Engineer: A histidine on a loop, with a phenylalanine and a leucine nearby, marks this site on an ATP-dependent DNA ligase from an unclassified Mesorhizobium.

The target is: MDIIGVLREAGKPPMVLMADKGRYMGGAFVTFKADKRQALWDRVQGKVGAPPPKGMAKQKAEWLKPGLVGRVKFLKGEETLRHASLKDFREK

The starting minibinder is: MTKEEFFSKIVSLIKGGSEEDYLEVIYLLYMFQEENEDNFPENFAESLVEYLRETGEEEKAEEVKRLAKESLKDEDFDLNDLIELLIRVLQ

Computed backbone of the complex, before any changes:
Amino acid sequence: MDIIGVLREAGKPPMVLMADKGRYMGGAFVTFKADKRQALWDRVQGKVGAPPPKGMAKQKAEWLKPGLVGRVKFLKGEETLRHASLKDFREK
Amino acid sequence: MTKEEFFSKIVSLIKGGSEEDYLEVIYLLYMFQEENEDNFPENFAESLVEYLRETGEEEKAEEVKRLAKESLKDEDFDLNDLIELLIRVLQ
């Protein structure tokens, strides 16, 4: 899945906003330990500045240029991103 | 928040089982991980076992101990896996 945005709020786990083939799929929590989380932020820093995707202008997020992808894991028995977490990430 | 308040809240939220309850568990576990990063999730499991024993839940404490021992061998074990363990034992 493509990582198209980041939502960071103090006191909460960060989230990445995920899309598949241009379709918004939802958010995944970034629950990495600090060093891997910083590695993600370093990649994010270079991609910040995209406009909001169509239909998402009201969603609060830092929108990302293309090229960052991630693998998500769902809570057992769920097929949506309601409680998903980001397992890994890479540049295309 | 005291250790007793923290774990009492975790137990209550897992038993509640709503979408919002699970979100709050994610938040609490993330905060615990941030405060105890060097030994997480082992230190969480050990503390939960202690709490369950102190509150009379010996069978659940032994189940957490057994499941954590097996699960923590997996280097890919994460917060979602921990929540699934909590659901299995506490619901």
């Amino acid at each position: 899945m493509d990582i198209i945005g980041v939502l960071r709020e103090a006191g909460k786990p960060p989230m990445v906003l995920m899309a598949d083939k241009g379709r918004y799929m939802g958010g995944a929590f970034v629950t990495f330990k600090a060093d891997k989380r910083q590695a993600l932020w370093d990649r994010v820093q270079g991609k910040v500045g995209a406009p909001p995707p169509k239909g998402m202008a009201k969603q609060k997020a830092e929108w990302l240029k293309p090229g960052l992808v991630g693998r998500v894991k769902f809570l057992k028995g769920e097929e949506t991103l309601r409680h998903a977490s980001l397992k890994d990430f890479r540049e295309k | 928040m005291t250790k007793e308040e923290f774990f009492s809240k975790i137990v209550s939220l897992i038993k509640g089982g709503s979408e919002e309850d699970y979100l709050e568990v994610i938040y609490l576990l993330y905060m615990f991980q941030e405060e105890n990063e060097d030994n997480f999730p082992e230190n969480f499991a050990e503390s939960l076992v202690e709490y369950l024993r102190e509150t009379g839940e010996e069978e659940k404490a032994e189940e957490v101990k057994r499941l954590a021992k097996e699960s923590l061998k997996d280097e890919d074990f994460d917060l979602n896996d921990l929540i699934e363990l909590l659901i299995r034992v506490l619901q």

How do they meet?

Analyst: Every structure and outcome here is a computed prediction, with no laboratory measurement behind it. Binder helix 2 runs across target H83, F29, P13 and T31 to R37, and the following loop meets target K33. Helix 5 lies against target K73, L75 and S85.

Engineer: Taking that as the template, what does E19D+L23T do?

Analyst: It comes out ahead in the prediction and becomes the template. On helix 2, D19 gains a salt bridge to target R82, despite nearing the target's acidic E78. T23 trades packing against target F29 and H83 for a hydrogen bond to that histidine. Either polar pairing could explain the gain.

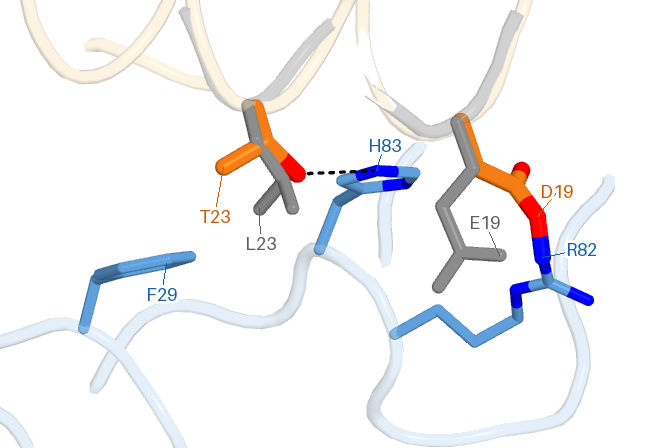
E19D+L23T beside target F29, R82 and H83, with old side chains gray, new ones orange and target residues blue. Here and below, any dashes link polar atoms that lie close in one sampled model; the description keeps to bonds found in a majority of the models.

Engineer: What about Q33Y+N80Q?

Analyst: That design ranks lower. On helix 5, Q80 rests against target K73 and L75 but loses the K73 backbone bond. On helix 2, Y33 leaves the target's T31 backbone for F32, A34 and R37, perhaps displacing binder E34, whose salt bridge disappears.

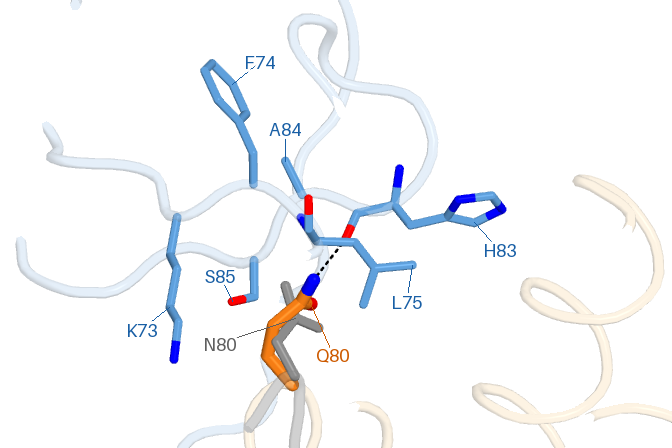
N80Q near target K73, L75 and H83.

Engineer: And D78E+N80I?

Analyst: It is predicted to bind more tightly, so both swaps stay. I80 exchanges backbone hydrogen bonds for packing against target K73, L75, A84 and S85. Covering that patch may outweigh binder loop residue 78 losing its bonds to target S85 and K87.

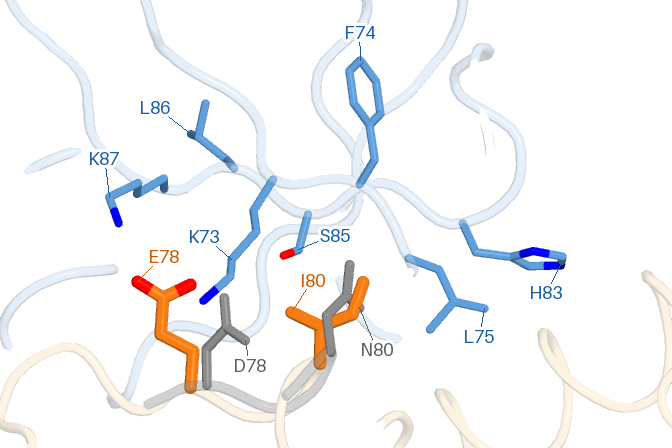
D78E+N80I with target K73, L75, S85 and K87.

Engineer: How does I10V+I83M fare?

Analyst: It ranks higher and is the new template. Position 10, on helix 1, has no lasting target contact either way. Binder M83 touches target L75 as isoleucine does, and binder I87 now joins in, possibly improving the nonpolar fit.

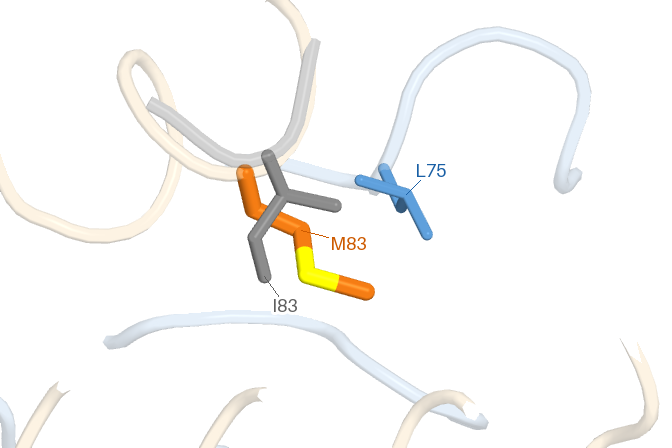
I83M beside target L75.

Engineer: What happens with F40L+E84D?

Analyst: It falls far behind in the prediction. L40 loses hold of target K33, and binder E37, in the same loop, loses contacts with target K33 and A34. The shorter D84 keeps target K76 but no longer reaches L75. Either loss could matter.

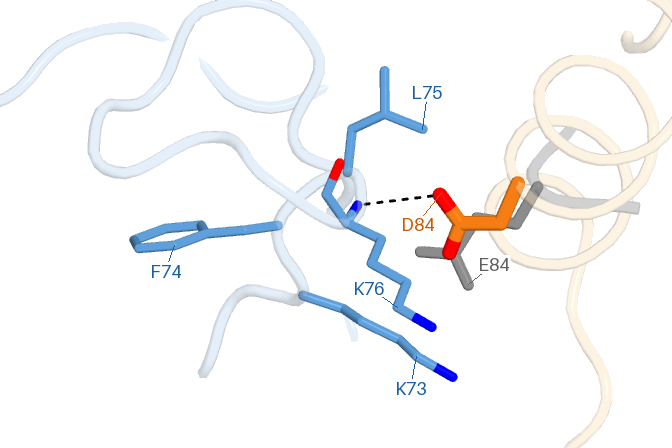
E84D near target L75 and K76.

Engineer: And Y27N+E84M?

Analyst: This one ranks lower. Without its ring, helix 2 residue 27 keeps target P13 but loses K12 and F29. M84 still touches target L75, but cannot replace glutamate's hydrogen bond to the K76 backbone.

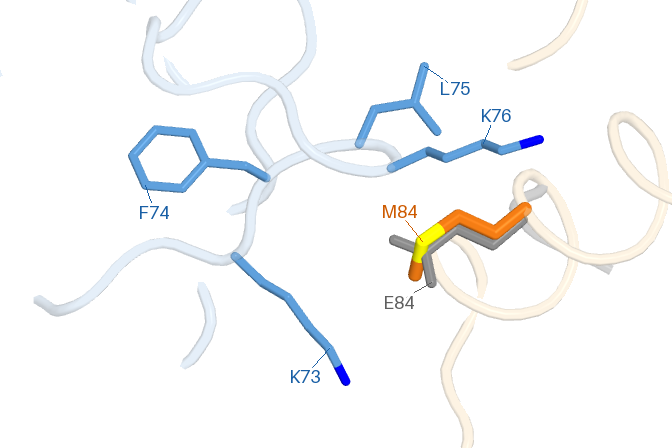
E84M beside target L75 and K76.

Engineer: What about Q33V+E37Q?

Analyst: Predicted binding is much weaker. Valine has no polar group to bond with the target's T31 backbone. Q37 only grazes target K33 and leaves A34, while binder F40 loses its backbone bond, suggesting a loosened loop.

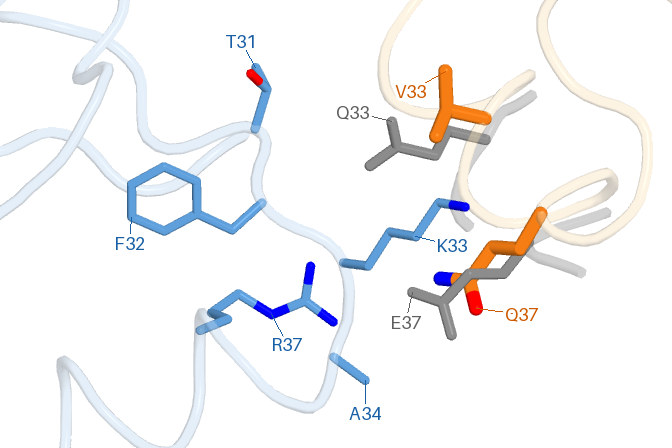
Q33V+E37Q with target T31, K33 and A34.

Engineer: How about E34F+D76N?

Analyst: It comes out behind in the prediction. On helix 2, F34 lies against target R37 in place of a salt bridge, and loop residue N76 drops the bridge to target K87. These basic residues probably prefer acidic partners.

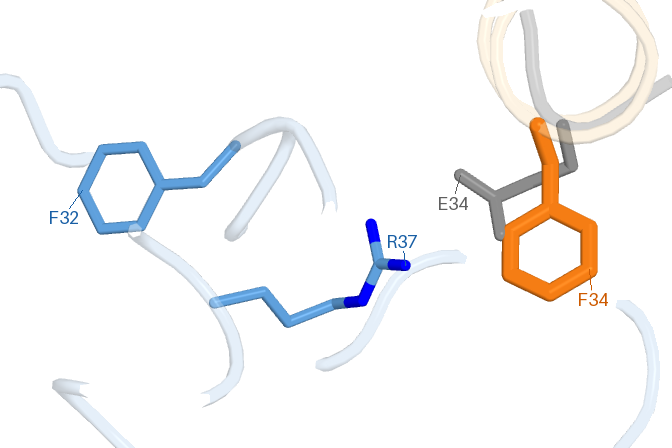
E34F near target F32 and R37.

Engineer: And Q33D+I80T?

Analyst: The design ranks far lower. D33 seems too short to reach the target's T31 backbone. T80 hydrogen-bonds to target S85 but gives up isoleucine's broad packing, and binder Y30 and E37 shed contacts too.

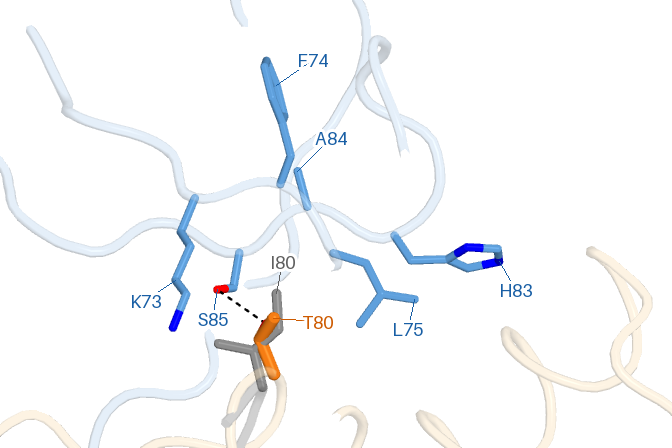
I80T among target K73, L75 and S85.

Engineer: What does E34D+E78D do?

Analyst: It is predicted to bind more weakly. D34 keeps the bridge to target R37, and D78 regains bonds to target S85 and K87. Binder E37 stops packing against target A34, but the contacts offer no clear explanation.

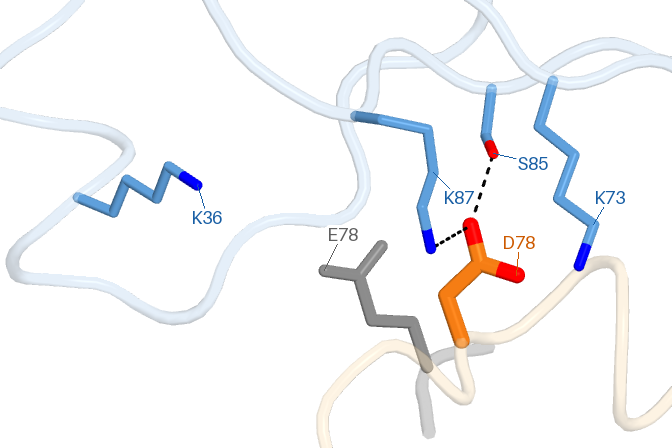
Binder swap E78D near target S85 and K87.

Engineer: And Y30F+Q33K?

Analyst: That ranks lower. F30 preserves the ring's packing from helix 2. K33 bonds to the target backbone but brings positive charge near target R37, a possible repulsion. Binder E37 and F40 also lose their backbone bonds to the target's own K33.

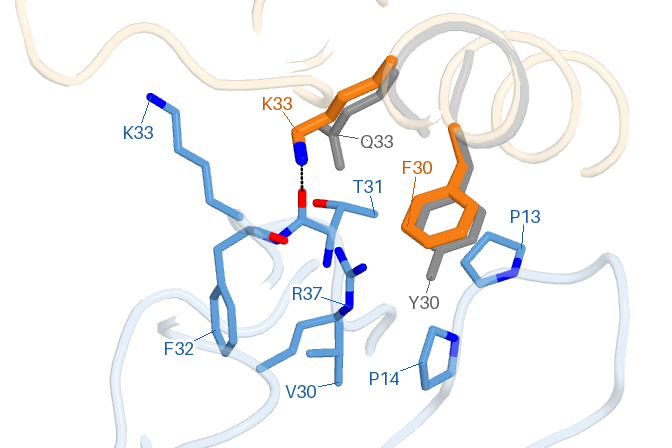
Y30F+Q33K with target P13, T31, F32 and R37.

Engineer: What comes of D19L+I80N?

Analyst: It lands far behind in the prediction. L19 touches target R82 but cannot pair with its charge. N80 bonds to the target's H83 backbone while abandoning the packing around K73 and L75.

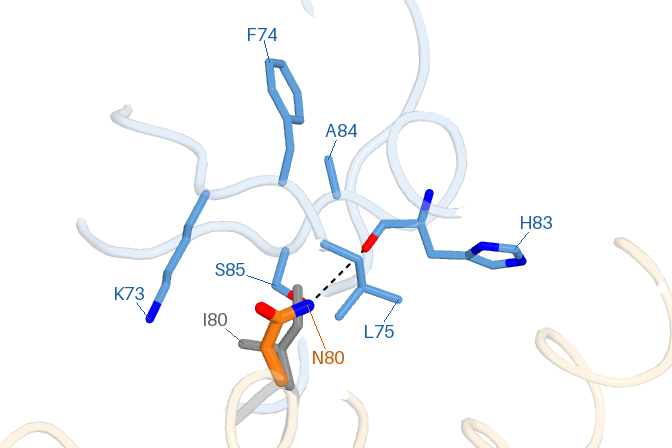
I80N near target K73, L75 and H83.

Engineer: How does Y30E+E34Q do?

Analyst: It ranks much lower. E30 takes over the salt bridge to target R37 that Q34 gives up, but keeps only P13 from the ring's footprint on target K12, P13, P14 and T31. The relocated charge apparently cannot compensate.

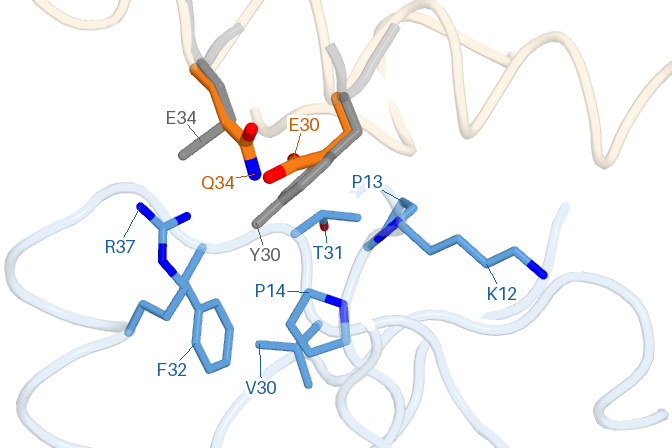
Y30E+E34Q with target P13, P14, T31 and R37.

Engineer: And Y30R+E78D?

Analyst: Far weaker binding is predicted, although D78 recovers its bridge to target K87. R30 loses most of the ring's packing and sits near the like-charged target R37, which parts from binder E34. With either charge faring badly at 30, the missing ring is a plausible cause.

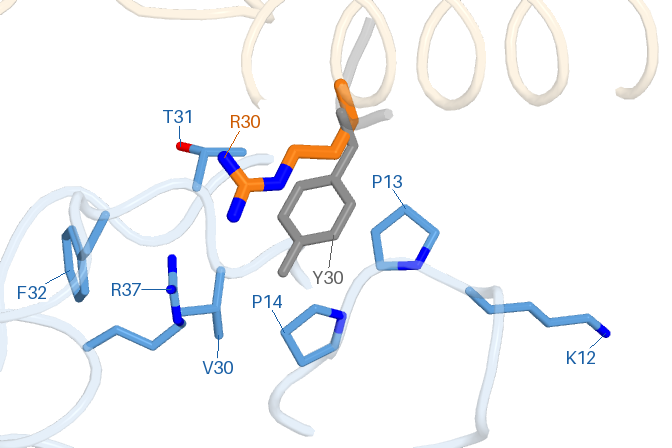
Y30R beside target P13, P14 and R37.

Engineer: What about I26V+I80E?

Analyst: It comes out far behind in the prediction. The smaller V26, on helix 2, keeps target F29 but loses H83. E80 bonds to target T31 and S85 and leaves K73 and L75, so both swaps appear to sacrifice nonpolar cover.

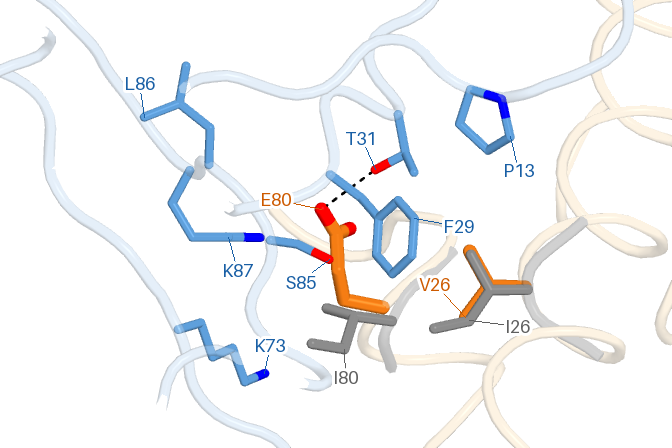
I26V+I80E with target F29, T31, K73 and S85.

Engineer: And M31S+I80H?

Analyst: This design ranks higher and becomes the template. H80 lies against target K73, F74, L75 and S85, hydrogen-bonding to S85 and the F74 backbone. A ring with polar nitrogens may suit this mixed surface, even though binder M83 leaves target L75. Helix 2 residue 31 has little contact before or after, but its contribution cannot be separated.

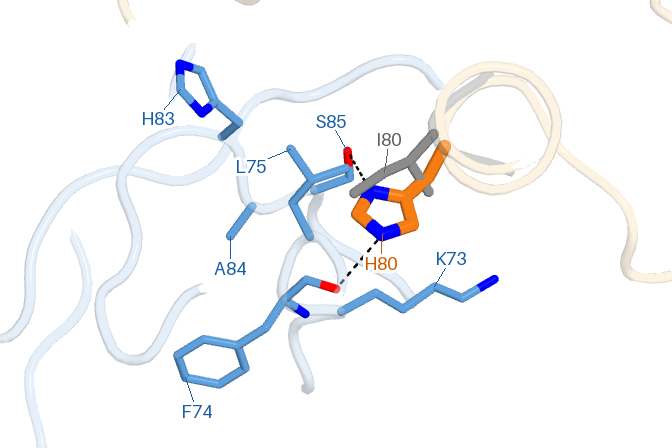
I80H among target K73, F74, L75 and S85.

Engineer: What does F40Y+L79D give?

Analyst: A much lower rank. Y40 loses the backbone bond to target K33. On helix 5, D79 adds a hydrogen bond to target T31, but burying a charge there may be costly, and binder H80 lets go of target S85.

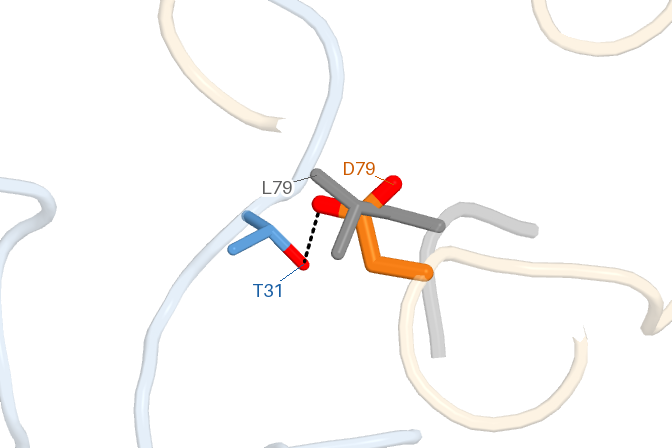
L79D beside target T31.

Engineer: And I26Y+E37F?

Analyst: It is predicted to bind far more weakly. Y26 reaches target L75 and the H83 backbone, but may crowd binder Y22, Y30 and H80, which all lose contacts. F37 still touches target K33, without the loop's hydrogen bonds from that position to K33 and A34.

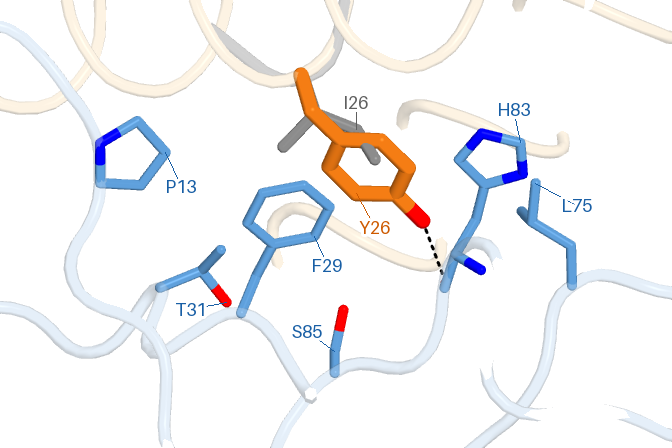
I26Y near target F29, L75 and H83.

Engineer: Which design is best overall?

Analyst: The template carrying I10V+E19D+L23T+M31S+D78E+N80H+I83M. It ranks far above the start, and its interface is predicted with confidence.

Its sequence is: MTKEEFFSKVVSLIKGGSDEDYTEVIYLLYSFQEENEDNFPENFAESLVEYLRETGEEEKAEEVKRLAKESLKDEDFELHDLMELLIRVLQ

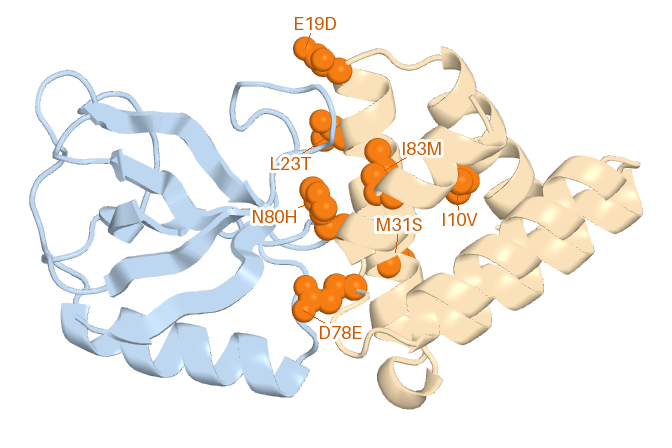
The final complex, with the target pale blue, the binder pale orange and side chains that differ from the start as orange spheres.

Engineer: So what does this target want from a binder?

Analyst: The swaps come in pairs, so preferences at single positions are inferences. On helix 2, the predictions favor aromatic rings at 27 and 30 over the target's P13 region, and isoleucine at 26 against target F29 and H83. Polar partners flank them: D19 for target R82, T23 for target H83, Q33 for the target's T31 backbone and E34 for target R37. In the loop, they favor keeping E37 and F40, whose backbones hold target K33.

On helix 5, they favor leucine at 79 and a glutamate at 84 long enough to span target L75 and K76. Position 80 does best covering target K73, L75 and S85 together, as isoleucine does and as histidine does with hydrogen bonds added. The predictions weigh against shrinking the packing residues, adding bulk at 26, placing positive charge near target R37, or accepting a new polar bond at the cost of broad packing.